The target is a CSD domain-containing protein from Ensifer.

Target sequence (residues unprefixed): MITGTIMRFDFNRGYGFVQPEDGSRAVYVDARALYRSGIKSIFPGQTFRFEIWKDEKGRIAARNLRL

Starting antibody Fv (heavy chain H:, light chain L:, each numbered sequentially): VH: QVQLVQSGAEVKKPGSSVKVSCKASGGSISDGGVSWVRQAPGQGLEWMGWIVPKYSLTNYAQKFQGRVIITADESSNTAYMELNSLKSEDTAVYYCAKPPEGFSDSDDPDDSGIFAIWGQGTMVTVSS VL: DIVLTQTPLSLPVSLGDQASISCRSSQSVVASNGTNALHWYLQKPGQSPKLLIYKASNRESGVPDRFSGSGSGTDFTLKISRVEAEDLGVYFCSQNVNGFPTTFGAGTKLELK

Modelled complex:
């Protein structure tokens, strides 16, 4: 698991990006991943621990997010 | 075209709660997100929070954190905003608003704050 | 939070005048895709706000071409080439560069002299 912060989220399209604290590239996160992780509310700068995986579209994305 | 119809005006006492409804017609409440914006008499616009209805994912403005609850019910095609512990300063018109309809494969995140569709507004008056 | 400062707060005009309204942001509102996440609304008396301009310069459907938006980064302008009676009301700019939070300018009241 790695740690990062959510800095932006498009609530109309249901996705955003988490910036890893190690300075690596921002990681795609969507509302489905947050829902599956039991996360019901988010705010800018909120910190998550998460796994990186390659999703069905070949995108590098976050899953299994924890507060 | 989606239309948003809000519940009627309310008069509340300080310390009580209000729950404003926002019913979509001509489309689904879950087709995109919903924001709530308020306007005190003679004042500007103040964003309160948003919801992704499909997943009930919310974000609240810091000012309202702990007092506001935004929900959506797909079966009734309605979003709700509940504001608790009302004060006289909460006297305002409360609006629901939606960005342009539809999901996109675009990586452009800035459409969510483009409020193309507005409810008619709900006046909430808080007085003793 | 990104603060939007509108000037003037009140703009008295005669019908047929050109009007110009400024919106300045405390930080850049350029999104990661290079677009300006700055939008303009008109609120007529007794009505809900209506979207006029999105992403700095794009007119919403049904908005007359006498409305134009310009600017980038932190400094934005809404112009009305010839003010009509139906244009009177309060103009708000807004930004959503990060998807949250959305913030609004305080508004500019366009009114008859």
């Amino acid at each position: 698991m790695i740690t990062g912060t959510i800095m932006r989220f498009d609530f109309n399209r249901g996705y955003g990006f988490v910036q890893p604290e190690d300075g690596s590239r921002a990681v795609y996160v969507d509302a489905r991943a947050l829902y599956r992780s039991g996360i019901k509310s988010i705010f800018p700068g909120q910190t998550f621990r998460f796994e990186i995986w390659k999703d069905e579209k070949g995108r590098i994305a976050a899953r299994n997010l924890r507060l | 075209q989606v239309q948003l119809v809000q519940s009627g005006a309310e008069v509340k006492k300080p310390g009580s709660s209000v729950k404003v409804s926002c019913k979509a017609s001509g489309g689904s409440i879950s087709d995109g997100g919903v924001s709530w914006v308020r306007q005190a008499p003679g004042q500007g616009l103040e964003w309160m929070g948003w919801i992704v209805p499909k997943y009930s994912l919310t974000n609240y403005a810091q000012k309202f954190q702990g007092r506001v609850i935004i929900t959506a019910d797909e079966s009734s095609n309605t979003a709700y905003m509940e504001l608790n512990s009302l004060k006289s300063e909460d006297t305002a018109v409360y609006y629901c608003a939606k960005p342009p309809e539809g999901f996109s494969d675009s990586d452009d995140p800035d459409d969510s704050g483009i409020f193309a569709i507005w409810g008619q507004g709900t006046m909430v008056t808080v007085s003793s | 939070d990104i603060v939007l400062t509108q000037t003037p707060l009140s703009l008295p005009v005669s019908l047929g005048d050109q009007a110009s309204i400024s919106c300045r942001s405390s930080q850049s509102v350029v999104a990661s895709n290079g677009t300006n996440a700055l939008h303009w609304y008109l609120q007529k008396p007794g009505q809900s706000p209506k979207l006029l301009i999105y992403k700095a310069s794009n007119r919403e459907s049904g908005v007359p071409d006498r409305f134009s938006g310009s600017g980038s980064g932190t400094d934005f302008t809404l112009k009305i080439s010839r003010v009509e009676a139906e244009d009177l009301g309060v103009y708000f700019c807004s930004q959503n560069v990060n998807g949250f939070p959305t913030t609004f300018g305080a508004g500019t009241k366009l009114e008859l002299k």

All structures and binding effects described here are computed predictions, not laboratory measurements.

The first variant adds H:V52P and H:L57G to the starting design, for a large predicted loss. Originally H:V52 rests against F11, while H:L57 sits among F9, A31, L34 and K40 to I42. The variant cannot be placed reliably on the target. Glycine removes a hydrophobic anchor and proline may distort CDR-H2, so either could be responsible.

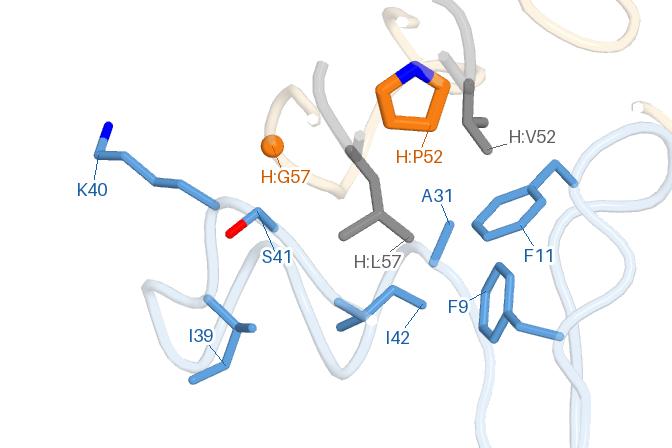
H:L57G and H:V52P beside F9, F11, A31 and I42, with old side chains gray, new ones orange and target residues blue. These views use one predicted model apiece and draw its polar contacts as dashes; a bond that most other predictions lack is treated as absent in the text.

Combining H:D105N, H:D111S and L:F100V is predicted to be severely damaging. In the starting design H:D105 has no stable partner, but H:D111 forms a salt bridge with R13 and L:F100 covers R8, F9, F43 and P44. No trustworthy complex emerges, so the lost charge and reduced bulk are only plausible causes.

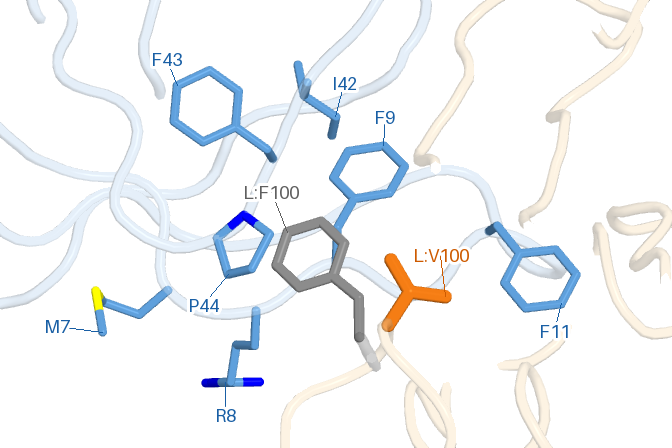
L:F100V laid onto the earlier design's pose, near R8, F9, F43 and P44.

With H:G33N, H:F103I and L:S32T, predicted affinity decreases sharply. The backbone hydrogen bond from H:G33 to N12 disappears, and the new asparagine presses on F11, while H:W50 loses F9 and I42. H:I103 remains marginal, and L:T32 gains a hydrogen bond to R8. A side chain at H:33 may crowd F11 and shift the surrounding fit.

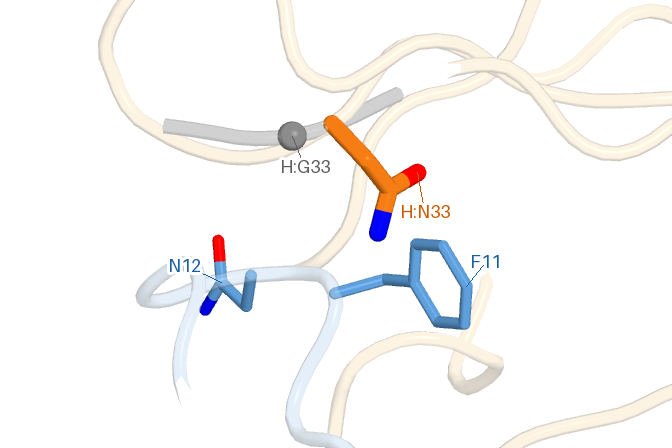
H:G33N next to target residues F11 and N12.

H:F103Y, H:D108Y and L:N98W together are predicted to be tolerated, with no clear change. H:Y108 trades a backbone hydrogen bond to R13 for one to Y15 and lies against Y15 and F17. L:W98 meets R8 and pairs with the F9 backbone, while H:Y103 makes no lasting contact. Losing the hydrogen bond from H:P100 to N12 may offset the additions.

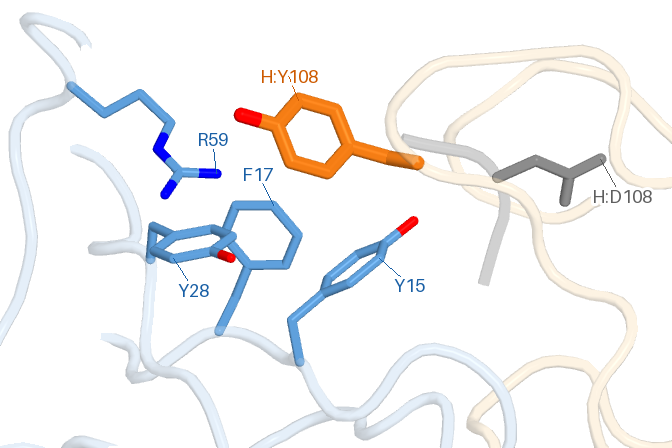
H:D108Y with target residues Y15, F17, Y28 and R59.

The variant with H:L57I, H:P99N and L:S32D leaves predicted affinity about level, so the starting design remains the current lead. H:I57 keeps A31, L34 and I42 and reaches Y35, but gives up F9, K40 and S41. H:N99 replaces proline's packing against F11 and N12 with a backbone hydrogen bond to N12. A new salt bridge from L:D32 to R8 may balance the lost packing.

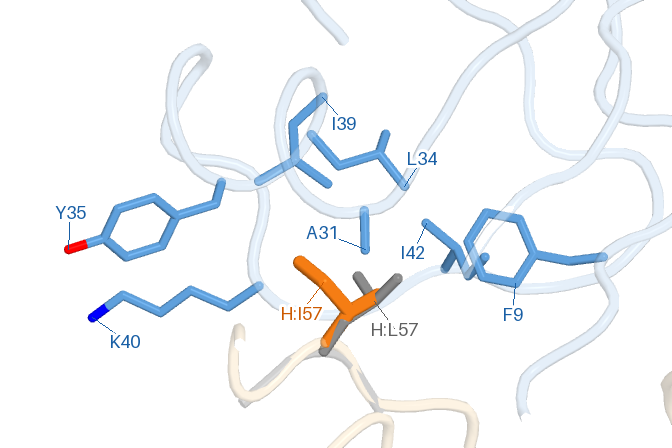
H:L57I among F9, A31, L34, Y35 and I42.

H:S112G, L:F100L and L:P101T give a predicted gain, and this variant becomes the current lead. H:G112 exchanges serine's contacts with D10 and F11 for a backbone hydrogen bond to D10. L:L100 keeps F9 and P44 and reaches I6 in place of R8 and F43, while L:T101 settles against P44. Flexible leucine may suit this hydrophobic patch better than a rigid ring, though the edits' contributions cannot be separated.

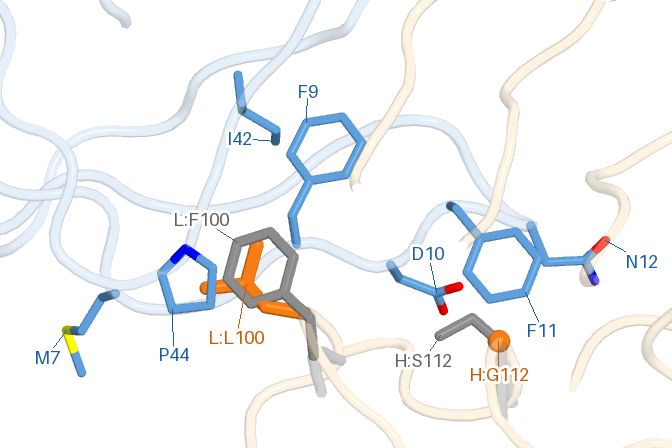
L:F100L and H:S112G near F9, D10, F11 and P44.

Adding H:G102P and H:P109M increases predicted affinity, and both CDR-H3 edits join the current lead. H:P102 touches N12, where glycine had no consistent contact. Proline at H:109 lay against D10, R13 and Y15; methionine spans R8, F9, D10, Y15 and F17. Its long, pliable side chain plausibly fits this aromatic surface, while the new proline may steady the loop.

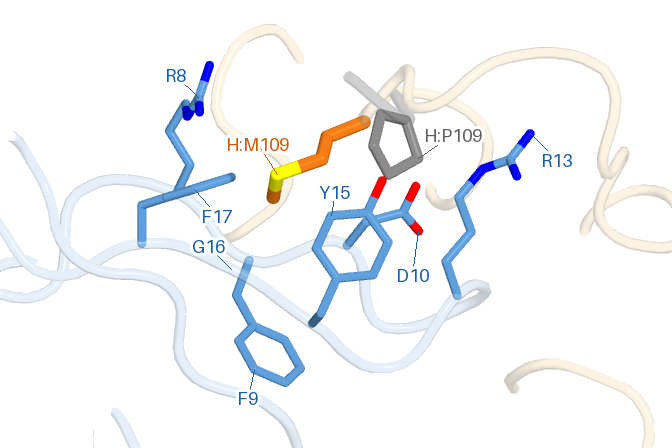
H:P109M beside R8, F9, D10, Y15 and F17.

Pairing H:D110S with L:L100V brings a large predicted loss. H:110 only grazes D10 in either form. L:V100 retains F9 and P44 and adds a backbone hydrogen bond to F9, but no longer reaches I6. Elsewhere, H:M109 loses F17 and L:S32 its hydrogen bond to R8. Valine may be too short here, although removing the aspartate could also alter CDR-H3.

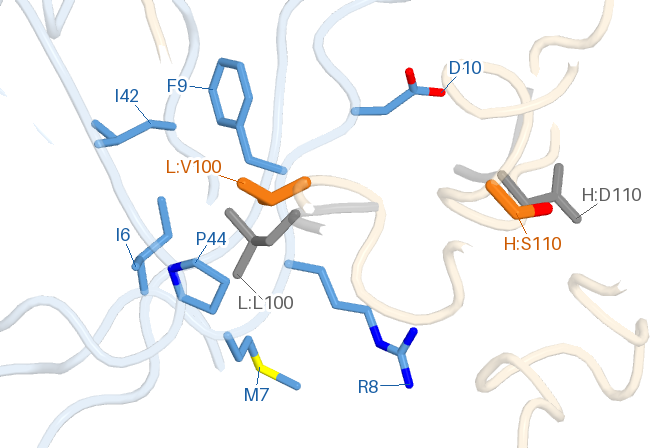
L:L100V and H:D110S with I6, F9, D10 and P44.

H:G32L with H:L57I is predicted to be strongly damaging. H:L32 only brushes N12, as glycine did, yet the backbone hydrogen bonds from H:G33 to N12 and H:F103 to R13 vanish. H:I57 gains Y35 and loses F9 and S41. Since H:L57I was tolerated earlier, suspicion falls on a reshaped CDR-H1, though that earlier variant had a different background and companion edits.

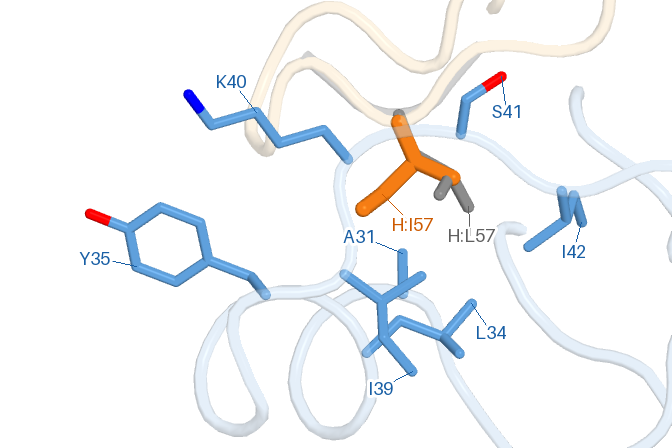
H:L57I near A31, L34, Y35 and S41.

Predicted affinity decreases steeply with H:G33A, H:T58V and H:M109F. Like asparagine before it, H:A33 touches F11 and loses the hydrogen bond to N12. H:V58 preserves backbone pairing with K40 and I42 but lacks threonine's further hydrogen bonds to K40 and S41. H:F109 misses F9 and F17, which methionine reached. Each edit removes an interaction, so all may contribute.

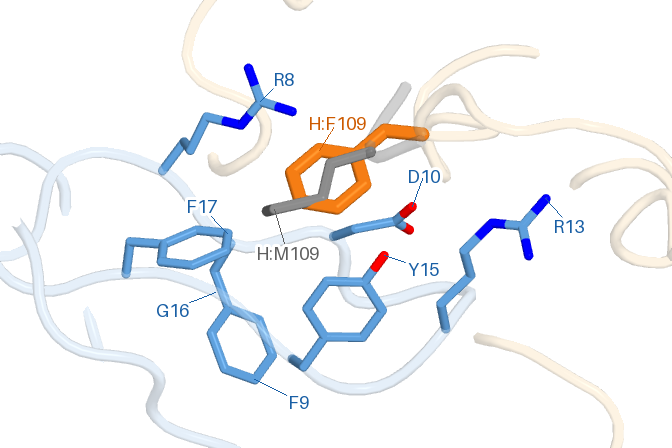
H:M109F alongside R8, F9, D10, Y15 and F17.

The edits H:S35G, H:S106R and L:L100G produce a predicted loss. H:35 gives up a faint contact with F11, and H:106 merely skims Y15 instead of R13. The likelier cause is L:G100, which cannot replace leucine's hydrophobic contact with I6, F9 and P44. H:W50 also slips away from F9 and I42.

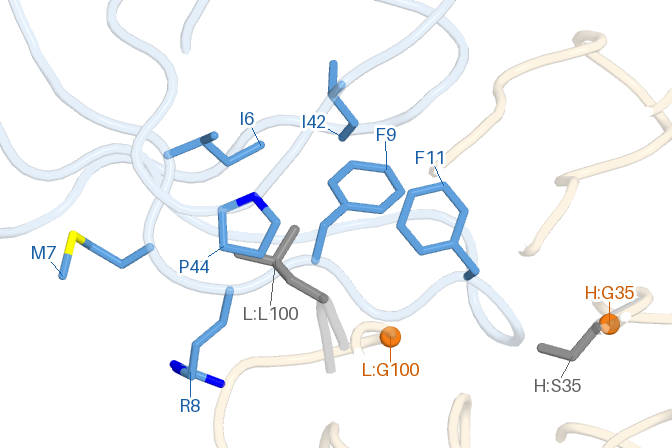
L:L100G and H:S35G with I6, F9, F11 and P44.

A variant carrying H:G32T, H:W50L and H:S56D is predicted to be highly damaging. Tryptophan at H:50 bridges F9, F11 and I42, whereas leucine reaches only F11. H:T32 leans on N12, but the neighbouring H:G33 again loses its hydrogen bond. A new salt bridge between H:D56 and K40 appears insufficient to compensate.

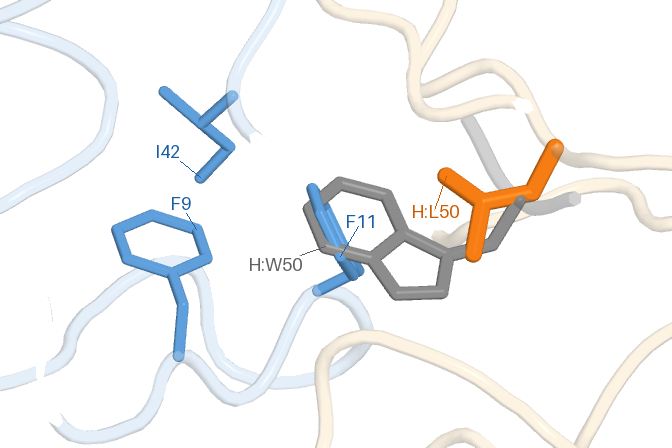
H:W50L facing target residues F9, F11 and I42.

For H:G32K, H:S35R and H:L57V, the predicted loss is large. H:K32 contacts N12 and H:R35 approaches it, while the bond from H:G33 to N12 breaks. The shorter H:V57 touches S41 and I42 but leaves F9, A31, L34 and K40, and H:W50 loses F9 and I42. Both the polar and the hydrophobic parts of the interface seem disturbed.

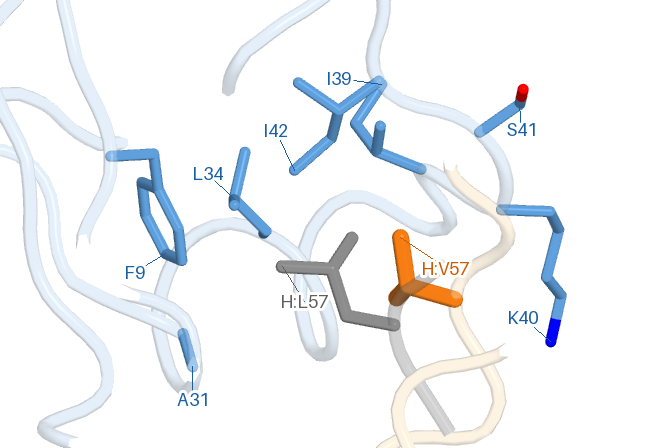
H:L57V among F9, A31, L34, S41 and I42.

H:F103D, L:T35I and L:T102I are predicted to be advantageous and are carried into the current lead. H:D103 keeps the backbone hydrogen bond to R13, and H:S106 gains one. L:I35 has no settled contact, and L:I102 just brushes F11. An acid near the positive R13 may help, but these small contact changes do not clearly explain the result.

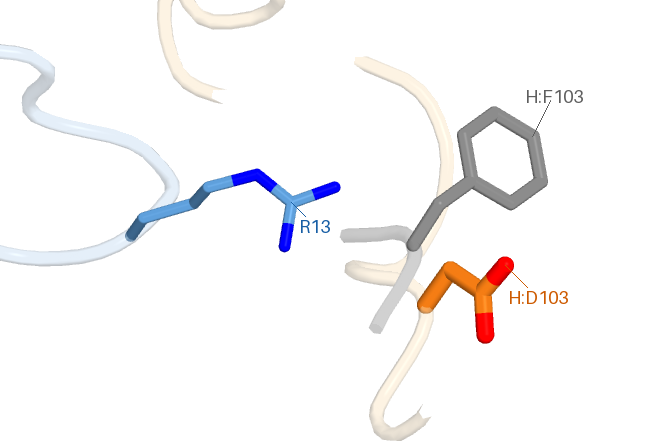
H:F103D next to target residue R13.

With H:W50F and H:Y55W, predicted affinity decreases. H:F50 holds F11 and I42 but loses F9, suggesting that the smaller ring cannot span the patch. H:W55 meets A31, R32 and Y35 just as tyrosine did. Nearby, H:T58 loses its hydrogen bonding to S41, a shift that either edit could cause.

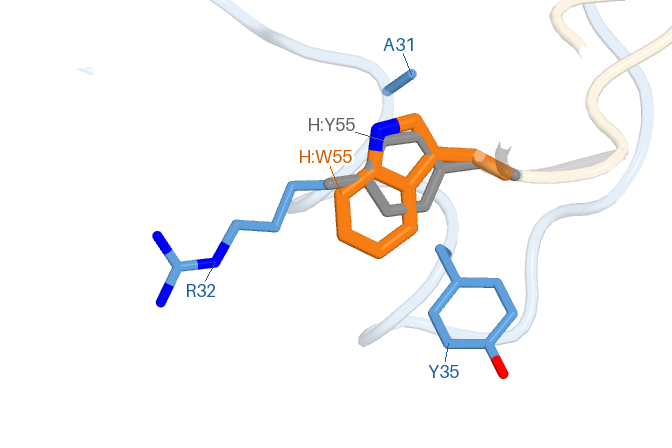
H:Y55W against A31, R32 and Y35.

H:G33Q, H:D108T and L:L100T together cause a large predicted loss. In the current lead, the backbones of H:G33 and H:D108 bond to N12 and R13 respectively, and L:L100 nestles among I6 to F9, I42 and P44. The variant has no dependable modelled position, but crowding at H:33 and a short polar residue at L:100 are reasonable suspects.

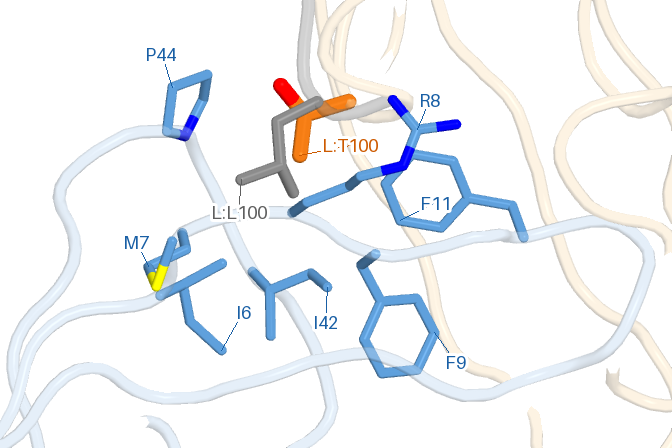
L:L100T near I6, M7, F9, I42 and P44.

The best design overall carries H:G102P, H:F103D, H:P109M, H:S112G, L:T35I, L:F100L, L:P101T and L:T102I. It shows a large predicted gain over the start, and its interface is modelled with confidence.

Final sequence: VH: QVQLVQSGAEVKKPGSSVKVSCKASGGSISDGGVSWVRQAPGQGLEWMGWIVPKYSLTNYAQKFQGRVIITADESSNTAYMELNSLKSEDTAVYYCAKPPEPDSDSDDMDDGGIFAIWGQGTMVTVSS VL: DIVLTQTPLSLPVSLGDQASISCRSSQSVVASNGINALHWYLQKPGQSPKLLIYKASNRESGVPDRFSGSGSGTDFTLKISRVEAEDLGVYFCSQNVNGLTITFGAGTKLELK

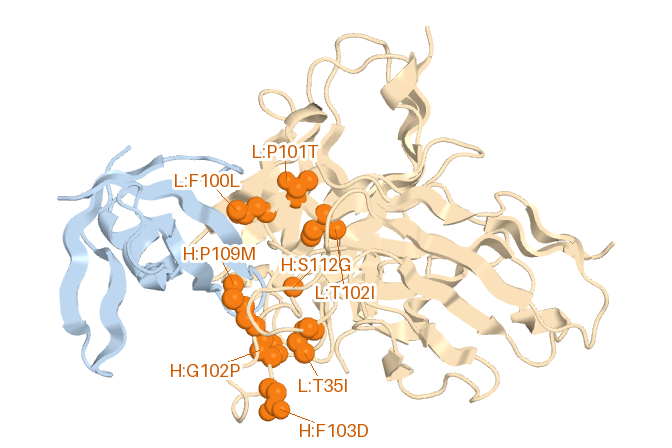
The whole final complex, with the target pale blue, the binder pale orange and side chains that differ from the start as orange spheres.

The predictions favor a binder that covers the hydrophobic surface around F9, F11, I42 and P44 with side chains long enough to span it: tryptophan at H:50 and leucine at H:57 and L:100. Isoleucine at H:57 is tolerated in one combination only. H:V52 adds contact with F11, H:Y55 lies along the helix from A31 to Y35, and H:T58 supplies backbone and hydroxyl hydrogen bonds along K40 to I42.

Around D10, N12 and R13, the favored contacts are largely backbone hydrogen bonds, so loop shape probably matters. The preferred set is glycine at H:32, H:33 and H:112, proline at H:102, aspartate at H:103 and H:111 near R13, and a flexible methionine at H:109 across Y15 and F17.

The predictions argue against adding side chains at H:32 or H:33, shrinking H:W50, or going smaller than leucine at H:57 or L:100. A new salt bridge or hydrogen bond elsewhere does not appear to rescue such changes. Because every variant combines edits, these preferences are inferences, strongest where the same pattern recurs.